Designing a minibinder against an oyster peptidase

The binder covers a patch of strands, loops and a short helix on the leishmanolysin-like peptidase of Crassostrea gigas, where aromatic side chains lie among charged and polar ones. The binder has 65 residues and meets this surface with two helices and the loop between them.

Target sequence: MIRLCQNKLLHGYKFPVYTTEVCPRNQEEWDERSLALNCTESNAFICLPNENLTELLEFCYTESRIRIQEGICLFLYKRYSLVDSYDCRGFTYGCPTASHFSDEIFKYPSCVSLGNRCFLSEPFCNR

Starting binder: QKVSIELEFDPDATEEEAELQFYLAFRKEFGAFNRYTLSLFRRYLREFKRRFKNRRRIRLDLYKV

A model of the two together, with the target as the first chain:
Amino acid sequence: MIRLCQNKLLHGYKFPVYTTEVCPRNQEEWDERSLALNCTESNAFICLPNENLTELLEFCYTESRIRIQEGICLFLYKRYSLVDSYDCRGFTYGCPTASHFSDEIFKYPSCVSLGNRCFLSEPFCNR
Amino acid sequence: QKVSIELEFDPDATEEEAELQFYLAFRKEFGAFNRYTLSLFRRYLREFKRRFKNRRRIRLDLYKV
Repeated sequence: MIRLCQNKLLHGYKFPVYTTEVCPRNQEEWDERSLALNCTESNAFICLPNENLTELLEFCYTESRIRIQEGICLFLYKRYSLVDSYDCRGFTYGCPTASHFSDEIFKYPSCVSLGNRCFLSEPFCNR
Repeated sequence: QKVSIELEFDPDATEEEAELQFYLAFRKEFGAFNRYTLSLFRRYLREFKRRFKNRRRIRLDLYKV
């Protein structure tokens, strides 16, 4: 039986957090999900892995868009409900080479592409 | 390289408050996470939680690779 892709509300976060099988892949999908969750400019939509790199999460964060330096992917740490930085300079491809913002993450699919508890772009990451 | 994290808490500090302070201290010492420092953080967090049950001054010596 193939499990259908459904956004499931998770427990244990300080704000509503949903799982997703795929993060938005372009601006149109990003805006659509932001509206669907009723995110705002001050509680901006974002889609990121969890700290275990096992799931992609979508949510309205407690801040406006976050500035991201080159060499960084973001993730959400459940225990603290805080977005934090993962050093992606070891990726074989797709690590951001310029600063950008959290509402541009769809431009960097390697930061939201997971294998078995790893970013697919990391050396020796297995599906 | 050896890094020491030492934290002191009021007697009434909650486990949640203490864990956040350890997270912030770890983050300050190690910078952005990677595969190794996420794993390292999880191991030392378990030790921190164990010590916090019985004391309010905690020092952990951690090793960077």

Every structure and binding outcome here is computed, and none is measured. All changes are in the binder, and each mutant is compared with the running best, initially the starting design.

1. Problem: In which direction does p.Phe33Ile, in the connecting loop, push predicted binding? Solution: Steeply downward. Phe33 rests against target Phe75 and Asp84, while its backbone hydrogen-bonds to the backbone of target Ser85 and Asp87. With isoleucine, no reliable complex is modelled. Greasiness alone seems insufficient, and the flat ring may hold the loop in position for backbone pairing.

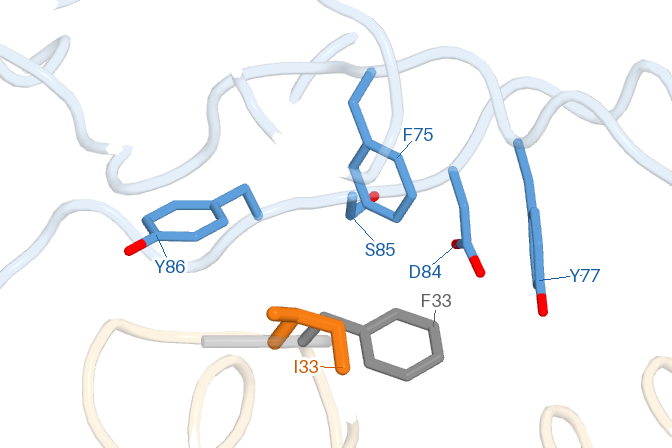
The change p.Phe33Ile near target Phe75, Asp84 and Ser85, with the old side chain gray, the new one orange and target residues blue. Dashes in these pictures mark polar contacts in a single prediction; the description keeps to bonds found in a majority of the models.

2. Problem: How would you describe the predicted impact of p.Arg35Val, p.Phe41Tyr and p.Lys49Arg, all in the second helix? Solution: Negative, most likely. Val35 keeps the backbone hydrogen bond to target Tyr86 and reaches target Phe124. Tyr41 still touches target Tyr77 but trades packing on target Tyr80 for a hydrogen bond, and Arg49 remains a positive charge beside target Arg79. Binder Glu19 gains a backbone hydrogen bond with target Tyr80, but binder Glu16, Tyr23 and Phe33 lose hold of target Lys14, Leu82 and Asp84, respectively. No single change can be blamed.

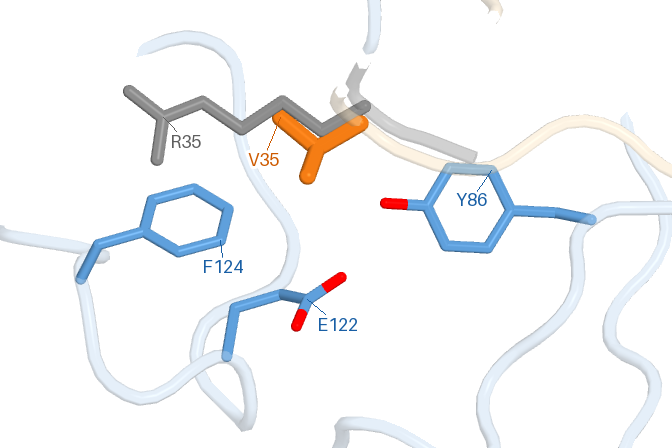
The change p.Arg35Val with target Tyr86, Glu122 and Phe124.

3. Problem: Does the loop variant p.Asn34Phe enhance predicted binding? Solution: No, it sharply reduces it. Asn34 only grazes target Tyr86 and Asp87, yet the mutant has no dependable placement on the target. Such light contact does not explain the loss. Asparagine tolerates unusual backbone angles, so it may help shape the loop next to binder Phe33.

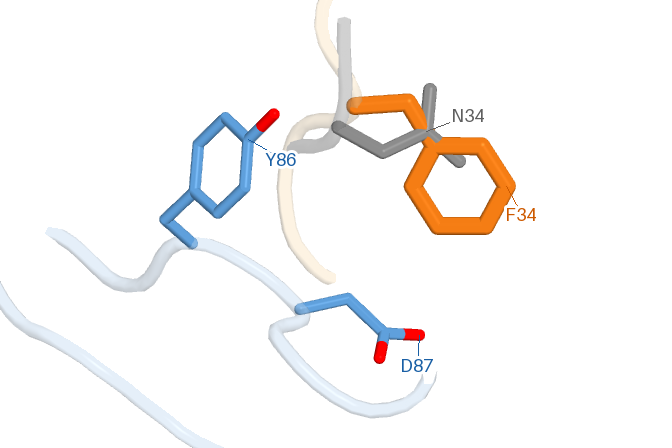
The change p.Asn34Phe with target Tyr86 and Asp87.

4. Problem: Which way do p.Phe33Tyr, p.Arg35Trp and p.Arg42Gly push predicted binding? Solution: Far downward. The changes add a hydroxyl to the ring lying on target Phe75, put a bulky indole near target Tyr86, and remove the side chain that hydrogen-bonds to target Asn52 and the Glu51 backbone. No convincing complex emerges, and their effects cannot be separated.

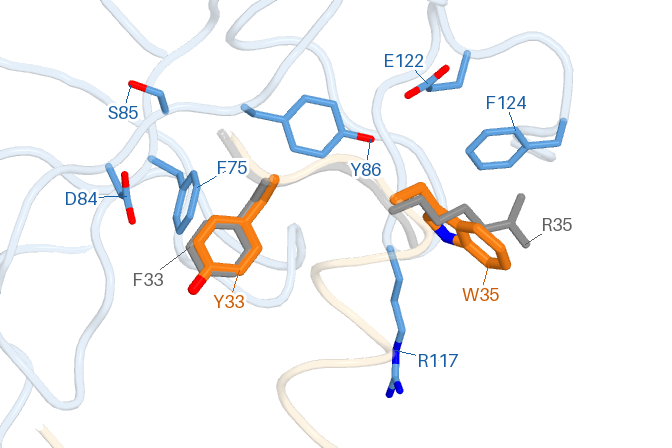
The changes p.Phe33Tyr and p.Arg35Trp with target Phe75, Asp84, Tyr86 and Phe124.

5. Problem: What impact is expected from p.Leu38Tyr in the second helix? Solution: Negative, most likely. Leu38 sits against target Tyr86, whereas tyrosine reaches to target Glu51 and hydrogen-bonds to target Asn52. Binder Glu19 and Leu20 gain backbone hydrogen bonds with target Tyr80, but binder Glu16, Tyr23 and Phe33 again let go of target Lys14, Leu82 and Asp84. The larger ring may nudge the whole binder out of its best fit.

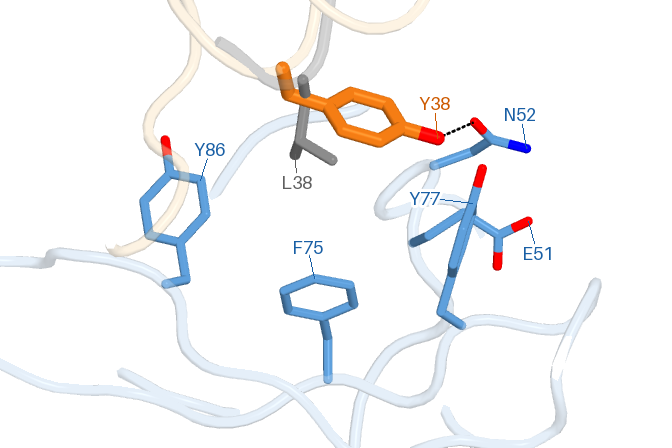
The change p.Leu38Tyr with target Glu51, Asn52 and Tyr86.

6. Problem: Does the variant with p.Glu19Tyr, p.Ala32Leu and p.Phe33His enhance predicted binding? Solution: No, it greatly reduces it. In the first helix, tyrosine cannot reproduce the salt bridge from Glu19 to target Arg79. In the loop, leucine adds bulk where Ala32 meets target Ser85, and histidine offers target Phe75 a smaller, more polar ring. Any of these could explain why the complex becomes uncertain.

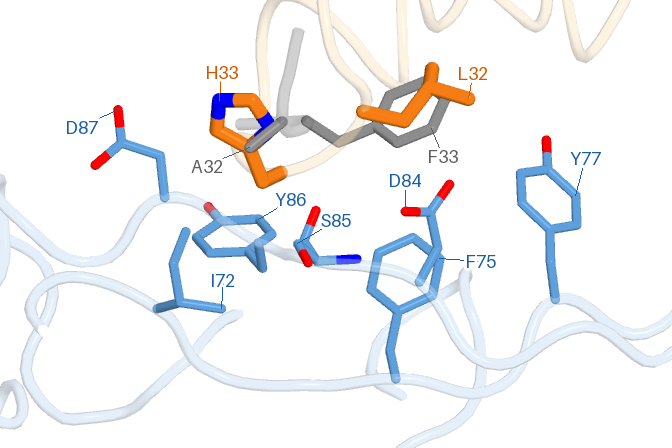
The changes p.Phe33His and p.Ala32Leu, overlaid on the earlier design's pose, with target Phe75, Asp84 and Ser85.

7. Problem: In which direction do p.Glu19Lys, p.Tyr23Leu and p.Asn34Tyr move predicted binding? Solution: Sharply downward, with no trustworthy pose. Lys19 reverses the charge facing target Arg79. Tyr23, in the first helix, lies against target Tyr77, Tyr80 and Leu82 and hydrogen-bonds to target Asp84, a bond leucine's side chain cannot make. Position 34 again receives a ring. Each is a plausible cause.

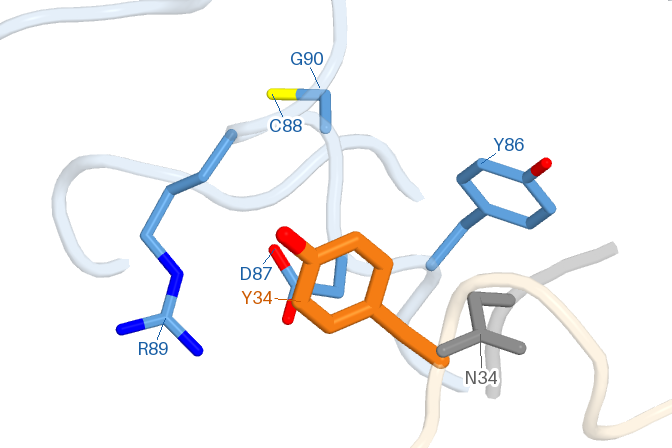
The change p.Asn34Tyr, overlaid on the earlier design's pose, with target Tyr86, Asp87 and Arg89.

8. Problem: How would you describe the predicted impact of p.Ala13Ile, p.Lys28Arg and p.Lys49Arg? Solution: Negligible, most likely, so the running best stands. Position 13, in a loop, and position 28, in the first helix, make no lasting target contact before or after. Arg49 preserves the positive charge near target Arg79, presumably leaving any repulsion as it was.

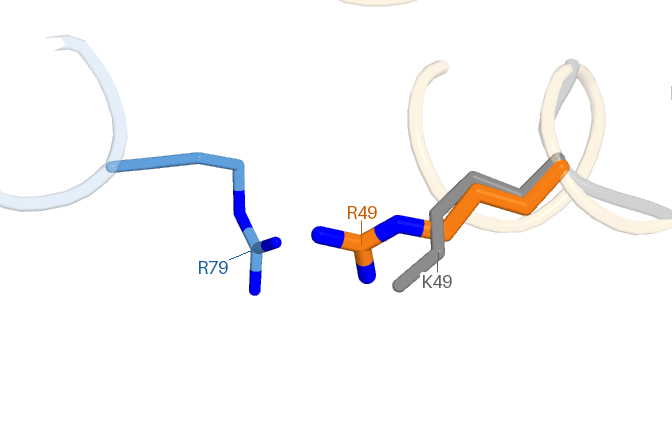
The change p.Lys49Arg with target Arg79.

9. Problem: Does p.Arg42Asp, in the second helix, enhance predicted binding? Solution: No, it is essentially unaltered, and the change is not kept. Aspartate gives up the hydrogen bonds to target Asn52 and the Glu51 backbone, while binder Leu38 picks up contact with target Phe75. Either those bonds are worth little, as is common where water competes, or the new packing compensates.

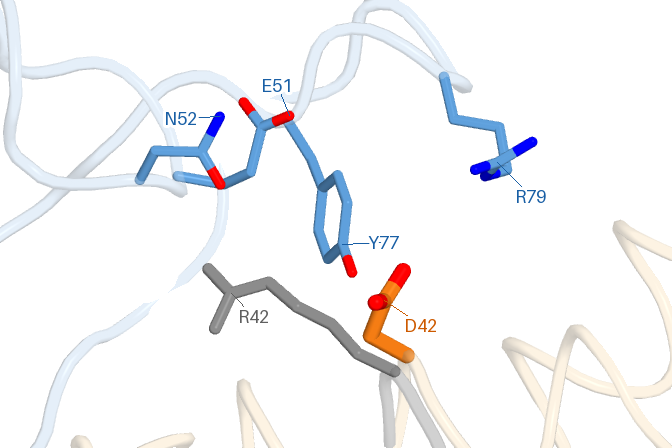
The change p.Arg42Asp with target Glu51, Asn52, Tyr77 and Arg79.

10. Problem: Which way does p.Tyr23Val push predicted binding? Solution: Far downward, leaving no credible complex. Valine has neither the ring that spans target Tyr77, Tyr80 and Leu82 nor the hydroxyl that reaches target Asp84, and it suits helices poorly. This lone change suggests that Tyr23 is an anchor, without showing which property matters most.

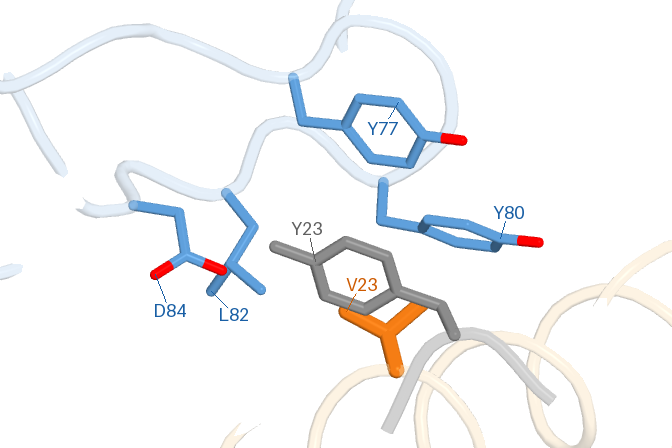
The change p.Tyr23Val with target Tyr77, Tyr80, Leu82 and Asp84.

11. Problem: What impact is expected from p.Arg27Tyr, p.Phe33His and p.Leu38Met? Solution: Strongly negative, most likely. Arg27, in the first helix, leans on target Asp84 and forms a salt bridge with it, which neutral tyrosine cannot do. The other changes alter the packing against target Phe75 and Tyr86. The binder's position becomes doubtful, as with every replacement of Phe33 so far, but the blame cannot be divided.

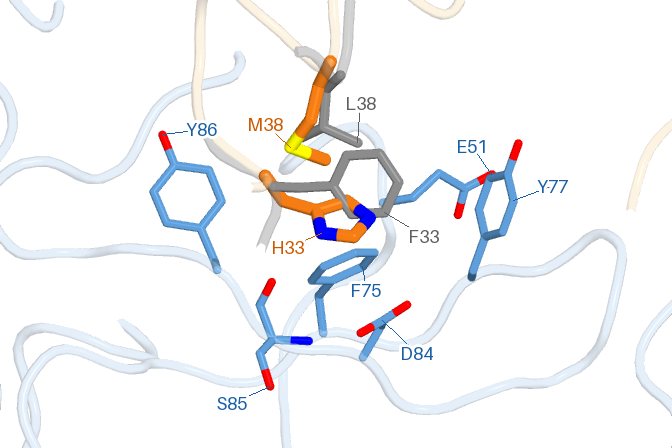
The changes p.Phe33His and p.Leu38Met with target Phe75, Asp84 and Tyr86.

12. Problem: Does the variant with p.Lys2Ile, p.Ser4Thr and p.Leu24Phe enhance predicted binding? Solution: Yes, and it becomes the running best with all three changes. Positions 2 and 4, in the first strand, stay clear of the target. In the first helix, Leu24 has no steady partner, but the longer Phe24 reaches target Leu82. That hydrophobic contact is a plausible reason, though the strand-friendly isoleucine and threonine may also steady the fold.

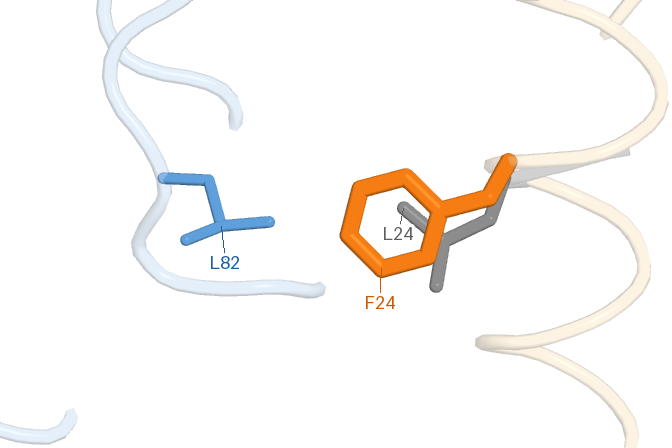
The change p.Leu24Phe with target Leu82.

13. Problem: In which direction do p.Glu19Met, p.Arg27Glu and p.Phe33Ala push predicted binding? Solution: Steeply downward, and no reliable arrangement is found. Met19 has no charge to pair with target Arg79, Glu27 brings a negative charge toward target Asp84, and Ala33 lacks the ring that covers target Phe75. All three look unfavorable, but none is isolated here.

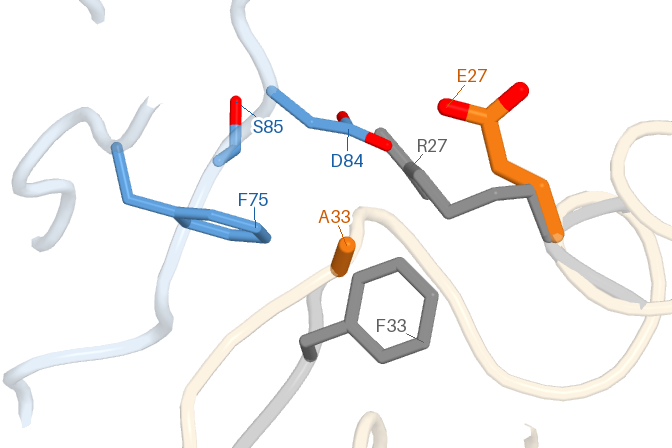
The changes p.Phe33Ala and p.Arg27Glu, overlaid on the earlier design's pose, with target Phe75, Asp84 and Ser85.

14. Problem: How would you describe the predicted impact of p.Leu38Tyr on the present running best? Solution: Strongly negative, most likely. Here Leu38 touches both target Phe75 and Tyr86, and tyrosine again turns to target Glu51 and Asn52. Binder Leu20 gains a backbone hydrogen bond with target Tyr80, but binder Phe33, Phe41 and Leu45 come away from target Asp84, Tyr80 and Arg79, respectively. In both backgrounds, the new polar contact appears not to repay the lost packing.

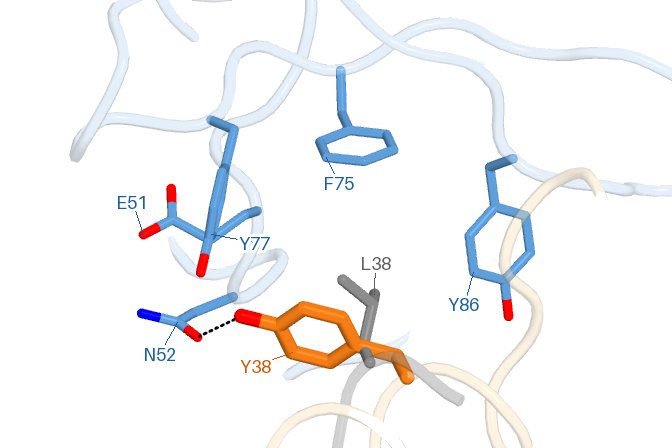
The change p.Leu38Tyr with target Glu51, Asn52, Phe75 and Tyr86.

15. Problem: Does the variant with p.Tyr23Thr, p.Asn34Arg and p.Arg42Tyr enhance predicted binding? Solution: No, it severely reduces it, and the pose is unresolved. Threonine is probably too short to replace the packing of Tyr23 on target Tyr77, Tyr80 and Leu82 or its bond to target Asp84. Asn34 and Arg42 merely brush the target in the running best. The earlier single changes make positions 23 and 34 the likelier suspects.

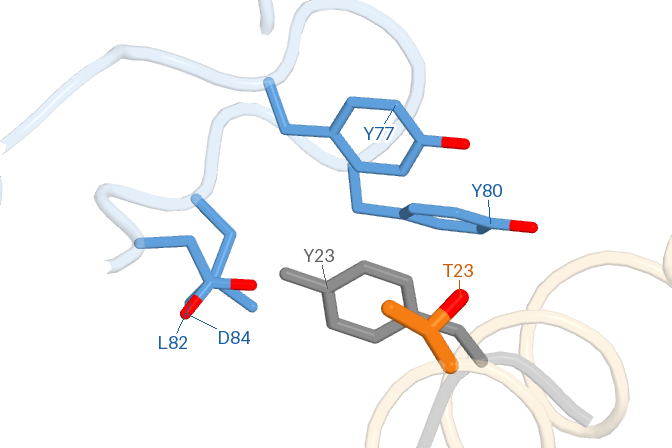
The change p.Tyr23Thr with target Tyr77, Tyr80, Leu82 and Asp84.

16. Problem: Which way do p.Phe24Val, p.Asn34Ile and p.Arg35Val move predicted binding? Solution: Far downward, with no believable complex. Val24 removes the ring touching target Leu82, and Ile34 and Val35 put stiff, branched residues where the binder passes target Tyr86. Val35 keeps its backbone bond to that residue in mutant 2, so suspicion leans toward the other changes, without proof.

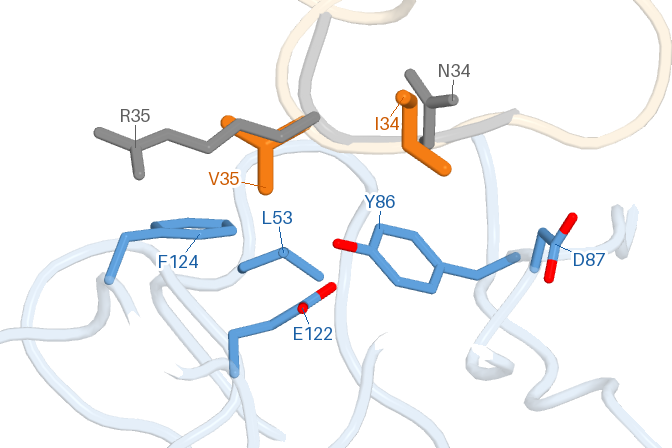
The changes p.Arg35Val and p.Asn34Ile with target Tyr86, Asp87 and Phe124.

17. Problem: What impact is expected from p.Glu16Tyr in the first helix? Solution: Positive, most likely, and this mutant becomes the running best. Glu16 forms a salt bridge with target Lys14 in the starting design, but has no steady contact in the design it is changed from here. Tyr16 hydrogen-bonds to that lysine and lays its ring against target Arg79 and Tyr80. Binder Leu45 loses contact with target Arg79, and binder Lys49 no longer sits close to it. Added packing and eased repulsion may both contribute.

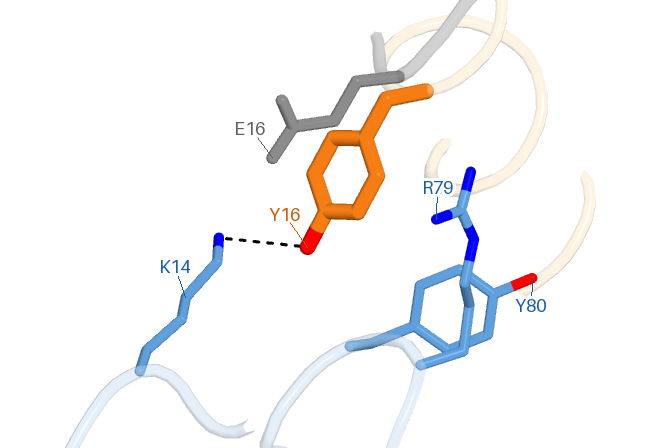
The change p.Glu16Tyr with target Lys14, Arg79 and Tyr80.

18. Problem: Does p.Arg27Lys enhance predicted binding? Solution: No, it reduces it, so arginine stays. Lysine retains both the packing and the salt bridge with target Asp84, so the contacts do not explain the drop. Arginine's broad, flat tip may simply fit the carboxylate better.

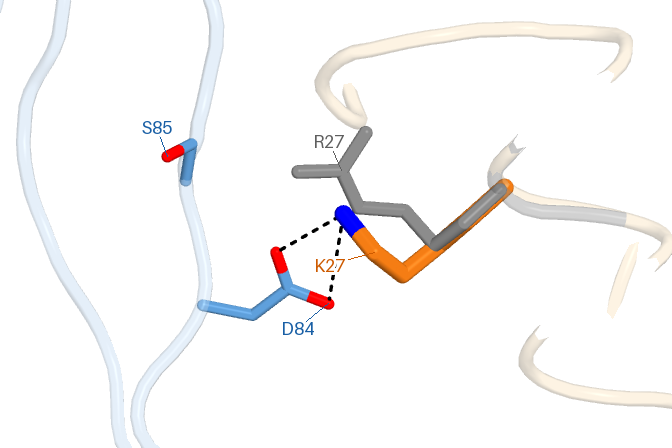
The change p.Arg27Lys with target Asp84 and Ser85.

The overall best is mutant 17, which carries p.Lys2Ile, p.Ser4Thr, p.Glu16Tyr and p.Leu24Phe. Its interface is modelled with confidence, and it is predicted to bind far better than the starting design.

Final binder: QIVTIELEFDPDATEYEAELQFYFAFRKEFGAFNRYTLSLFRRYLREFKRRFKNRRRIRLDLYKV

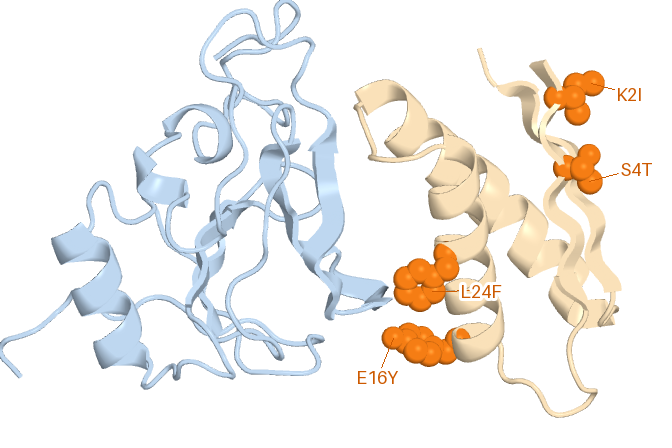
The whole final complex, with the target pale blue, the binder pale orange and side chains that differ from the start shown as orange spheres.

So what does this target want? The predictions favor an aromatic core, with binder Tyr23 against target Tyr77, Tyr80 and Asp84, and binder Phe33 against target Phe75 in a loop that pairs with the backbone of target Ser85 and Asp87. They also favor asparagine at binder position 34, arginine over lysine at 27 facing target Asp84, and leucine over tyrosine at 38 beside target Tyr86. The predicted gains accompany new rings on the first helix: Tyr16 by target Lys14, Arg79 and Tyr80 and, less certainly, Phe24 on target Leu82.

Binder Glu19 pairs with target Arg79, Ala32 meets target Ser85, and Leu20 and Phe41 rest on target Tyr80, though none is changed alone. Binder position 42 seems forgiving. The predictions argue against shrinking Tyr23, replacing Phe33 or Asn34, and trading hydrophobic packing for a peripheral hydrogen bond.